Side chains at the interface of a minibinder and a RelE/StbE toxin

Target, a RelE/StbE family mRNA interferase toxin from a type II toxin-antitoxin system of Lactobacillaceae: MYNIKTTKLFDKRFANLGKYFLLSNDEIKEATEAIKYSIVELQQNGVLPDEYDDHVLEDEPWTGFNEYHVLDDLLVIYYRVDKKKNLRFTTITTHRELRKGNLD

Starting minibinder, 76 residues: QASLSKEEMVEKISKHSDDGDDLKALANSGSAKDAKELFKTVMKKLKKQGNSKEAKRARRLLRILFFKIMKELKKQ

Folding the sequences together gives this model.
């Protein structure tokens, strides 16, 4: 079982999705559930099923981070410390924000 | 934050497949064994629909629904 750690940025955005992202009320509900249960799956299994499109980013400045989808253009960024079975949840973001390299 | 009801999830998933009866049966499952079998059946059917963003969304919603039902069954 993996240990989950989150940043202050992740916690702030997760608690306030509607403040940071242009989402309908339905999309906020769906994203909240998808984030919650994707973390449960990662904690229990160490991997996500294919529909999340979880993959390792290969481009600077995000080389080595993992990215997966919880809505069409809403992404979770985390990284793995596999030796310690730790997962560090860095932020919730969009493709546009990620391309700018601005995670903080 | 607000959450999706089981009924809302069944409705959203049903927009992408003709699995409405199986989804309702899953949402109302009384045993973990039945819930797991229904989940596998519906997930298999959804995977045959390909990997469009809409198809992947339906599969994510199905997993959320399954987790909620398994959580409810653990309380019993």
């Amino acid at each position: 079982m993996y240990n989950i750690k989150t940043t202050k940025l992740f916690d702030k955005r997760f608690a306030n999705l509607g403040k940071y992202f242009l989402l309908s009320n339905d999309e906020i509900k769906e994203a909240t559930e998808a984030i919650k249960y994707s973390i449960v799956e990662l904690q229990q299994n160490g991997v996500l099923p294919d529909e999340y499109d979880d993959h390792v980013l290969e481009d600077e400045p995000w080389t080595g981070f993992n990215e997966y989808h919880v809505l069409d253009d809403l992404l979770v960024i985390y990284y793995r410390v596999d030796k310690k079975k730790n997962l560090r949840f860095t932020t919730i973001t969009t493709h546009r924000e990620l391309r700018k390299g601005n995670l903080d | 934050q607000a959450s999706l009801s089981k009924e809302e999830m069944v409705e959203k998933i049903s927009k992408h497949s003709d699995d409405g009866d199986d989804l309702k049966a899953l949402a109302n499952s009384g045993s973990a064994k039945d819930a797991k079998e229904l989940f596998k059946t519906v997930m298999k059917k959804l995977k045959k629909q390909g990997n469009s963003k809409e198809a992947k969304r339906a599969r994510r919603l199905l997993r959320i629904l399954f987790f909620k039902i398994m959580k409810e069954l653990k309380k019993q």

The site on the target was largely helical and acidic. Asp26, Glu30, Glu33, Glu41, Glu51, Asp53 and Asp72 supplied negative charge, while Ala34, Tyr37, Pro49 and Tyr52 offered nonpolar surface. The binder met it mainly through its N-terminal loop and its fourth helix, rich in lysine and arginine.

Each variant was built on the best design so far, called the template, and compared with it. However believable, all structures and binding effects here were computed, and none was measured.

The first variant combined Leu4Gly, Lys56His, Leu61His and Phe67Met, and predicted binding was far weaker. In the template, Leu4 had rested on target Lys29, Glu30 and Glu33, and Lys56 had formed a salt bridge with target Asp53. Leu61 had touched target Glu30, and Phe67 target Tyr37 and Glu41. The variant could not be placed reliably, and no single change could be blamed.

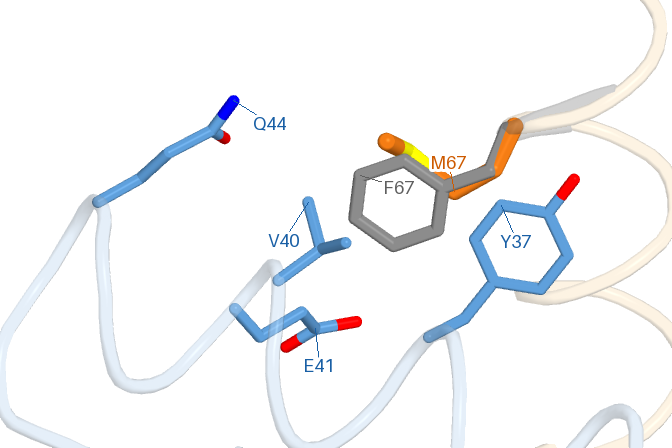
Phe67Met is overlaid on the template's pose near target Tyr37, Val40, Glu41 and Gln44, with the old side chain gray, the new one orange and target residues blue. Throughout, dashed lines are the polar contacts of just the one model drawn; the discussion ignores those that don't recur across predictions.

Ile64Trp, in the fourth helix, also made predicted binding much weaker. Isoleucine had fitted against target Glu33, Ala34 and Tyr37. Tryptophan left Glu33 and hydrogen-bonded to target Tyr52, while binder Lys68 lost its salt bridge to Glu33 and its contact with Tyr37. The large ring probably disturbed the fit of its neighbors.

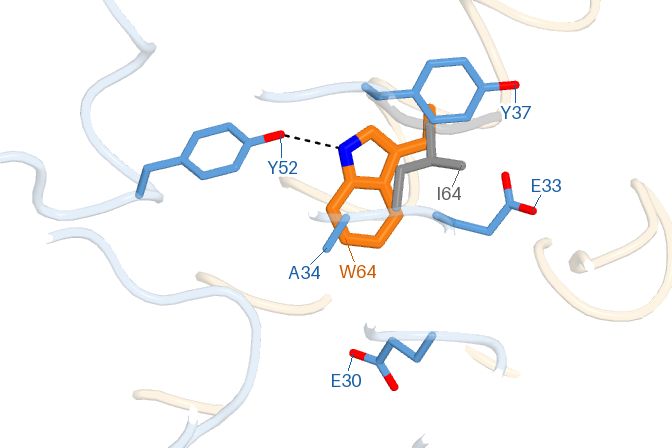
Ile64Trp is shown among target Glu33, Ala34, Tyr37 and Tyr52.

With Leu61Glu, predicted binding was far weaker. Leucine had lain against target Glu30, so the change may have both removed nonpolar packing and brought negative charges together. No dependable model of the complex emerged to confirm this.

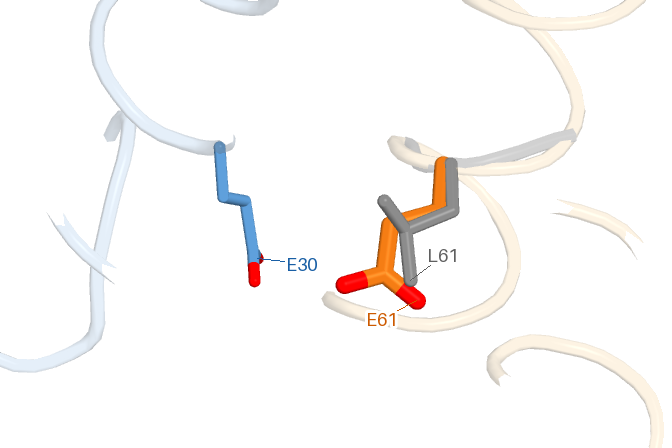
Leu61Glu is overlaid on the template's pose beside target Glu30.

Leu4Phe, in the N-terminal loop, gave stronger predicted binding. Phenylalanine kept the contacts with target Lys29 and Glu30 and the backbone hydrogen bond to target Glu33, and its packing shifted from Glu33 to target Asp26. The flat ring may have covered the carbon portions of these charged side chains better, outweighing the lost salt bridge between binder Glu8 and target Lys29. This variant became the template.

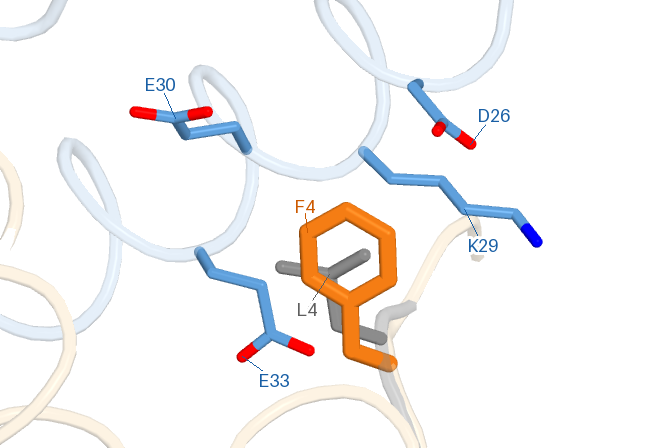
Leu4Phe appears with target Asp26, Lys29, Glu30 and Glu33.

Lys47Arg, in the third helix, left predicted binding about the same. Lysine had made no steady contact, whereas arginine formed a salt bridge with target Glu51. Binder Arg59 and Arg63 already paired with that glutamate, so another partner perhaps added little. The template kept lysine.

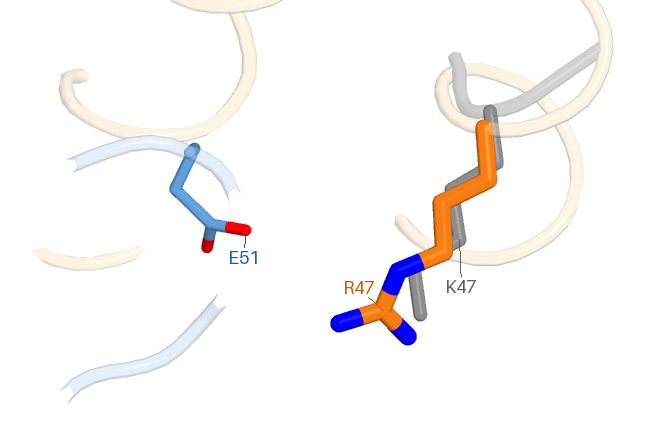
Lys47Arg is drawn beside target Glu51.

Predicted binding was also essentially unchanged by Ile64Val, which was not adopted. Valine still touched target Glu33 and Tyr37 but no longer Ala34, and binder Arg63 gained a salt bridge to target Glu41. A slightly shorter side chain with the same branching apparently sufficed.

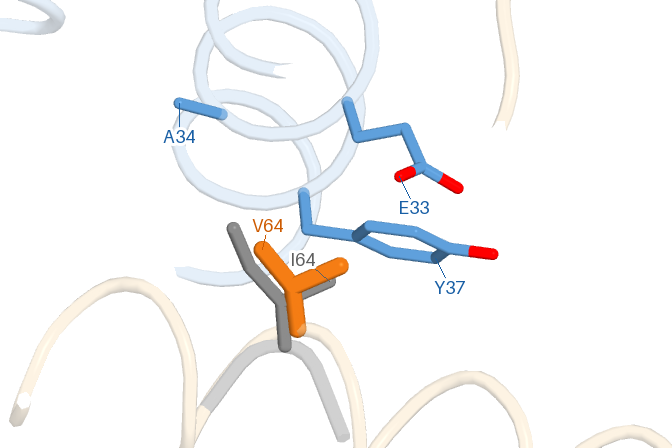
Ile64Val is shown with target Glu33, Ala34 and Tyr37.

Together, Phe4His, Arg60Gln, Ile64Phe and Lys68Arg made predicted binding far weaker. The changes involved the loop's contact with target Asp26, Lys29 and Glu30, the arginine that hydrogen-bonded to the backbone of target Glu51, and the helix residues lying on target Glu33 and Tyr37. Bulk at binder position 64 was one suspect, but the variant's placement was too uncertain to show what had happened.

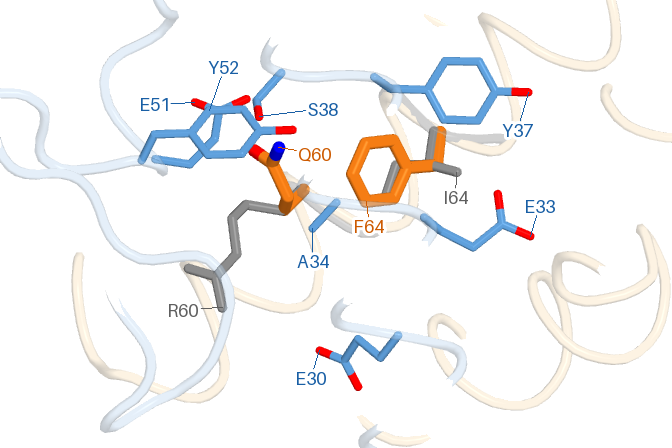
Arg60Gln and Ile64Phe are overlaid on the template's pose near target Glu33, Ala34, Tyr37, Glu51 and Tyr52.

Arg59Lys made no real difference to predicted binding and was set aside. Lysine stayed against target Glu51 without arginine's salt bridge. Elsewhere, binder Lys53 lost its bridge to target Asp72, binder Arg63 reached target Tyr37, and binder Phe67 traded target Glu41 for Val40. The bridge from position 59 seemed dispensable.

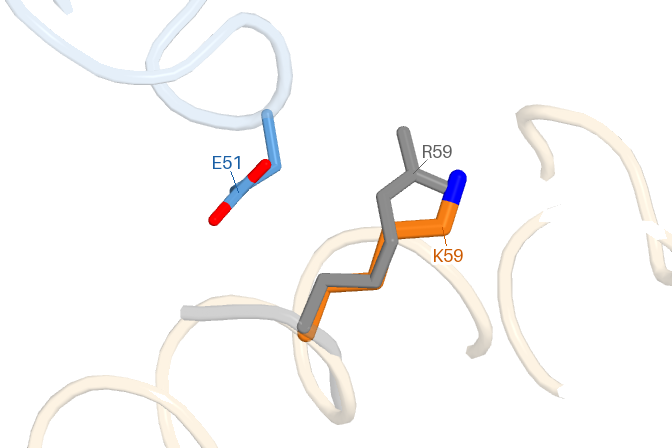
Arg59Lys appears next to target Glu51.

After Leu61Val, predicted binding was much weaker. The leucine that had touched target Glu30 was again replaced, and again no trustworthy complex was obtained. Since valine is uncharged, repulsion could not explain both this result and that of Leu61Glu. Leucine's nonpolar reach may have mattered, either to the interface or to the binder's own fold.

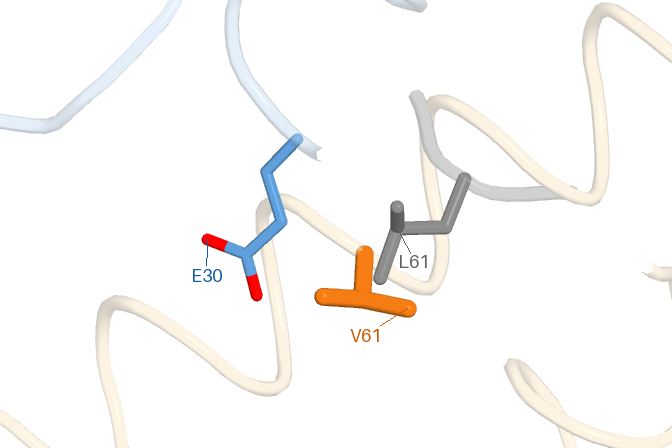
Leu61Val is shown with target Glu30.

Ala2Gln yielded predicted binding much like the template's and was not retained. Both side chains touched target Lys29 from the loop, and the longer glutamine found no new partner.

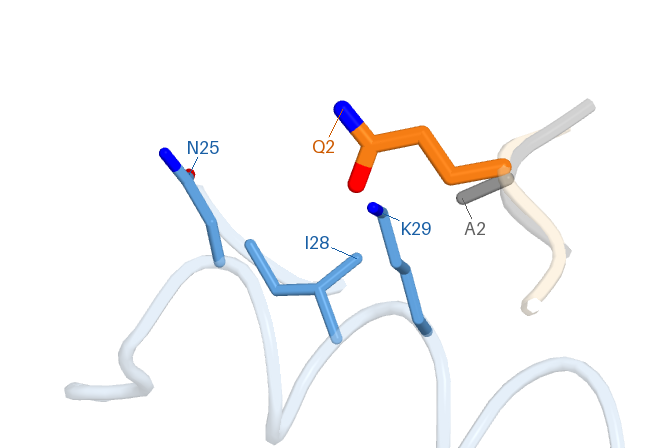
Ala2Gln is drawn near target Asn25, Ile28 and Lys29.

Far weaker predicted binding followed Ile64Ala. Alanine reached target Glu33 but neither Ala34 nor Tyr37, and binder Phe67 lost touch with target Glu41. Taken with valine and tryptophan, this suggested a size window at position 64: enough side chain to reach the target's Tyr37, but not so much as to crowd the site.

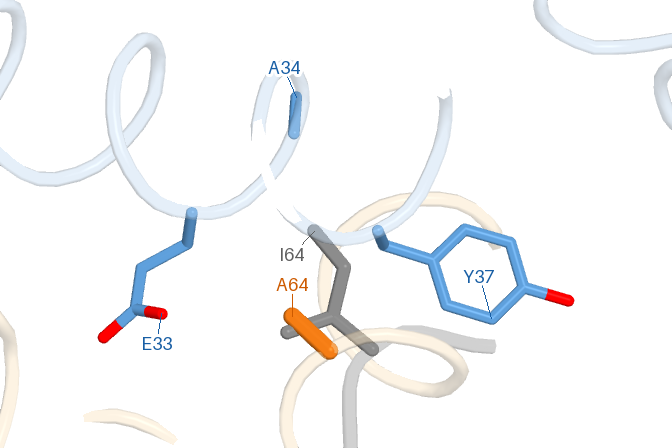
Ile64Ala appears with target Glu33, Ala34 and Tyr37.

Arg63His, in the fourth helix, made predicted binding stronger. Histidine kept the contact with target Pro49, exchanged the salt bridge to target Glu51 for a hydrogen bond, and leaned on target Tyr37. Binder Arg60 gained a backbone hydrogen bond with target Tyr52 and binder Phe67 reached target Val40, although binder Lys56 let go of target Glu51 and Asp53. A compact polar ring may have suited this partly aromatic patch better than a long charged chain. His63 joined Phe4 in the template.

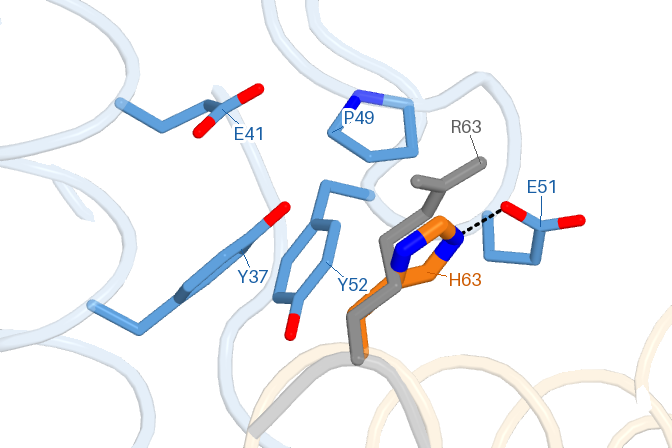
Arg63His is shown among target Tyr37, Glu41, Pro49, Glu51 and Tyr52.

The combination of Ala2Asn, Lys47Arg, Arg59Gly and Phe67Met gave stronger predicted binding. Asn2 touched target Thr32 as well as Lys29. Arg47 formed a salt bridge to target Glu51 as Gly59 gave one up, and Met67 covered target Tyr37 and Val40 as phenylalanine had. Binder Ser3 and Met43 gained contacts with target Glu33 and Glu51, respectively, while binder His63 lost target Tyr37 and its hydrogen bond to Glu51.

Arg47 may have been more useful once Arg59 was gone, but the gain could not be assigned to any one change. All four entered the template.

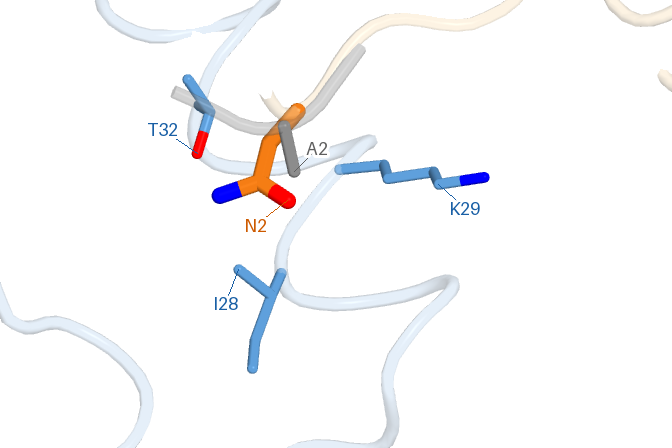
Ala2Asn is drawn with target Ile28, Lys29 and Thr32.

With Phe4Asn, Ile64Tyr, Lys68Asn and Lys74Asn, predicted binding became far weaker. Asn4 only grazed target Lys29 and Glu33, and its loop neighbors lost contacts too. Tyr64 hydrogen-bonded to target Glu33 but left Ala34. Asn68 hydrogen-bonded to target Tyr37 but lacked the salt bridge to Glu33, and Asn74 lost a faint contact with target Gln44. The new hydrogen bonds apparently did not repay the lost packing and charge pairing, and the template stood.

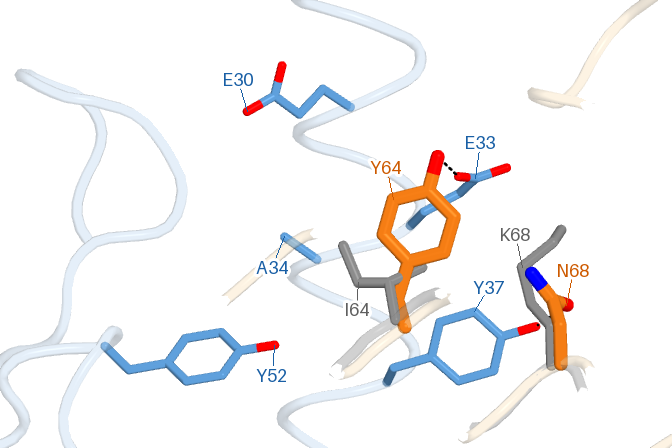
Ile64Tyr and Lys68Asn appear near target Glu33, Ala34, Tyr37 and Tyr52.

Ser3Thr had no clear effect on predicted binding, so serine stayed. Either loop residue lay against target Glu33, and threonine's extra methyl group reached nothing new.

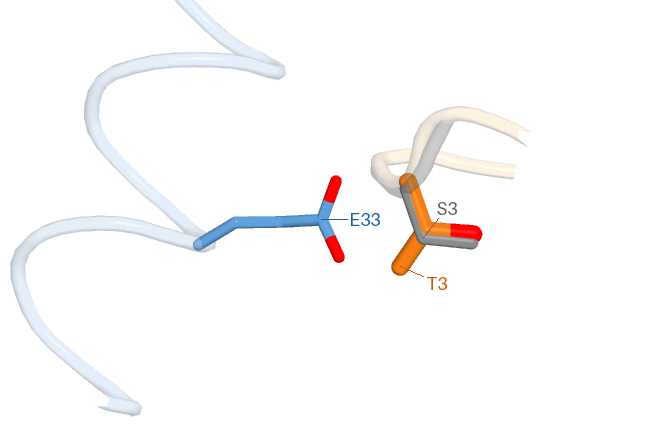
Ser3Thr is shown beside target Glu33.

A variant carrying Asn2Leu, Lys53Val, His63Tyr and Lys71Glu had weaker predicted binding. Leu2 traded target Thr32 for Ile28, and Val53 touched target Asp72 without a salt bridge. In this template His63 had hydrogen-bonded to target Glu41 and Tyr52, whereas Tyr63 kept only the contact with target Pro49. Glu71 removed a like-charge pairing with target Lys36 and hydrogen-bonded to target Tyr37. The polar losses may have outweighed that gain, though the changes were not tested separately.

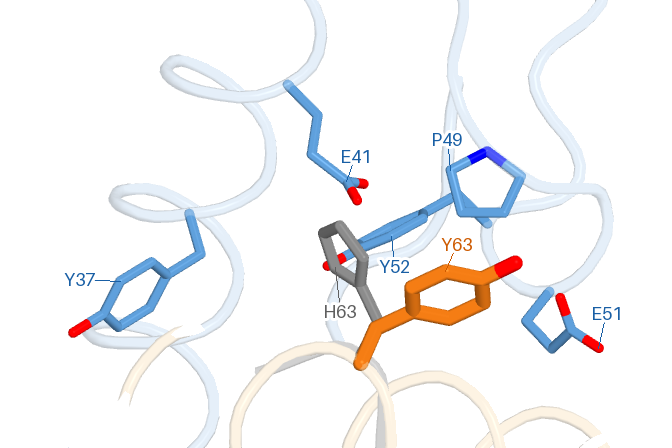
His63Tyr is drawn among target Tyr37, Glu41, Pro49, Glu51 and Tyr52.

The best design overall therefore carried Ala2Asn, Leu4Phe, Lys47Arg, Arg59Gly, Arg63His and Phe67Met. Its interface was modelled with confidence, and its predicted binding was far stronger than that of the starting design.

Final sequence: QNSFSKEEMVEKISKHSDDGDDLKALANSGSAKDAKELFKTVMKKLRKQGNSKEAKRAGRLLHILFMKIMKELKKQ

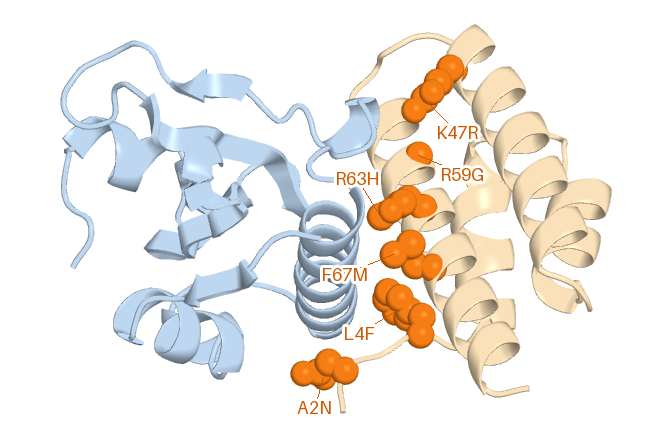
The whole final complex shows the target in pale blue, the binder in pale orange and the side chains changed from the start as orange spheres.

Against this target, the predictions favored well-fitted nonpolar side chains bordered by positive charge. On the binder, that meant phenylalanine at position 4 over target Asp26, Lys29 and Glu30, leucine at 61 against target Glu30, and isoleucine or valine at 64 against target Glu33 and Tyr37. Histidine was preferred to arginine at 63, near target Pro49 and Tyr52, and either methionine or phenylalanine at 67 covered target Tyr37 and Val40.

Around these, binder Lys12, Arg47, Lys53, Arg57 and Lys68 paired with target Asp26, Glu51, Asp72, Glu30 and Glu33, respectively, and binder Arg60 held the backbone of target Glu51, although most of these were never tested alone. Single changes at binder positions 2, 3, 47 and 59 mattered little. The predictions argued against shortening Leu61 or making it acidic, against a tiny or very bulky side chain at 64 and, from combined changes only, against glycine or polar residues at 4.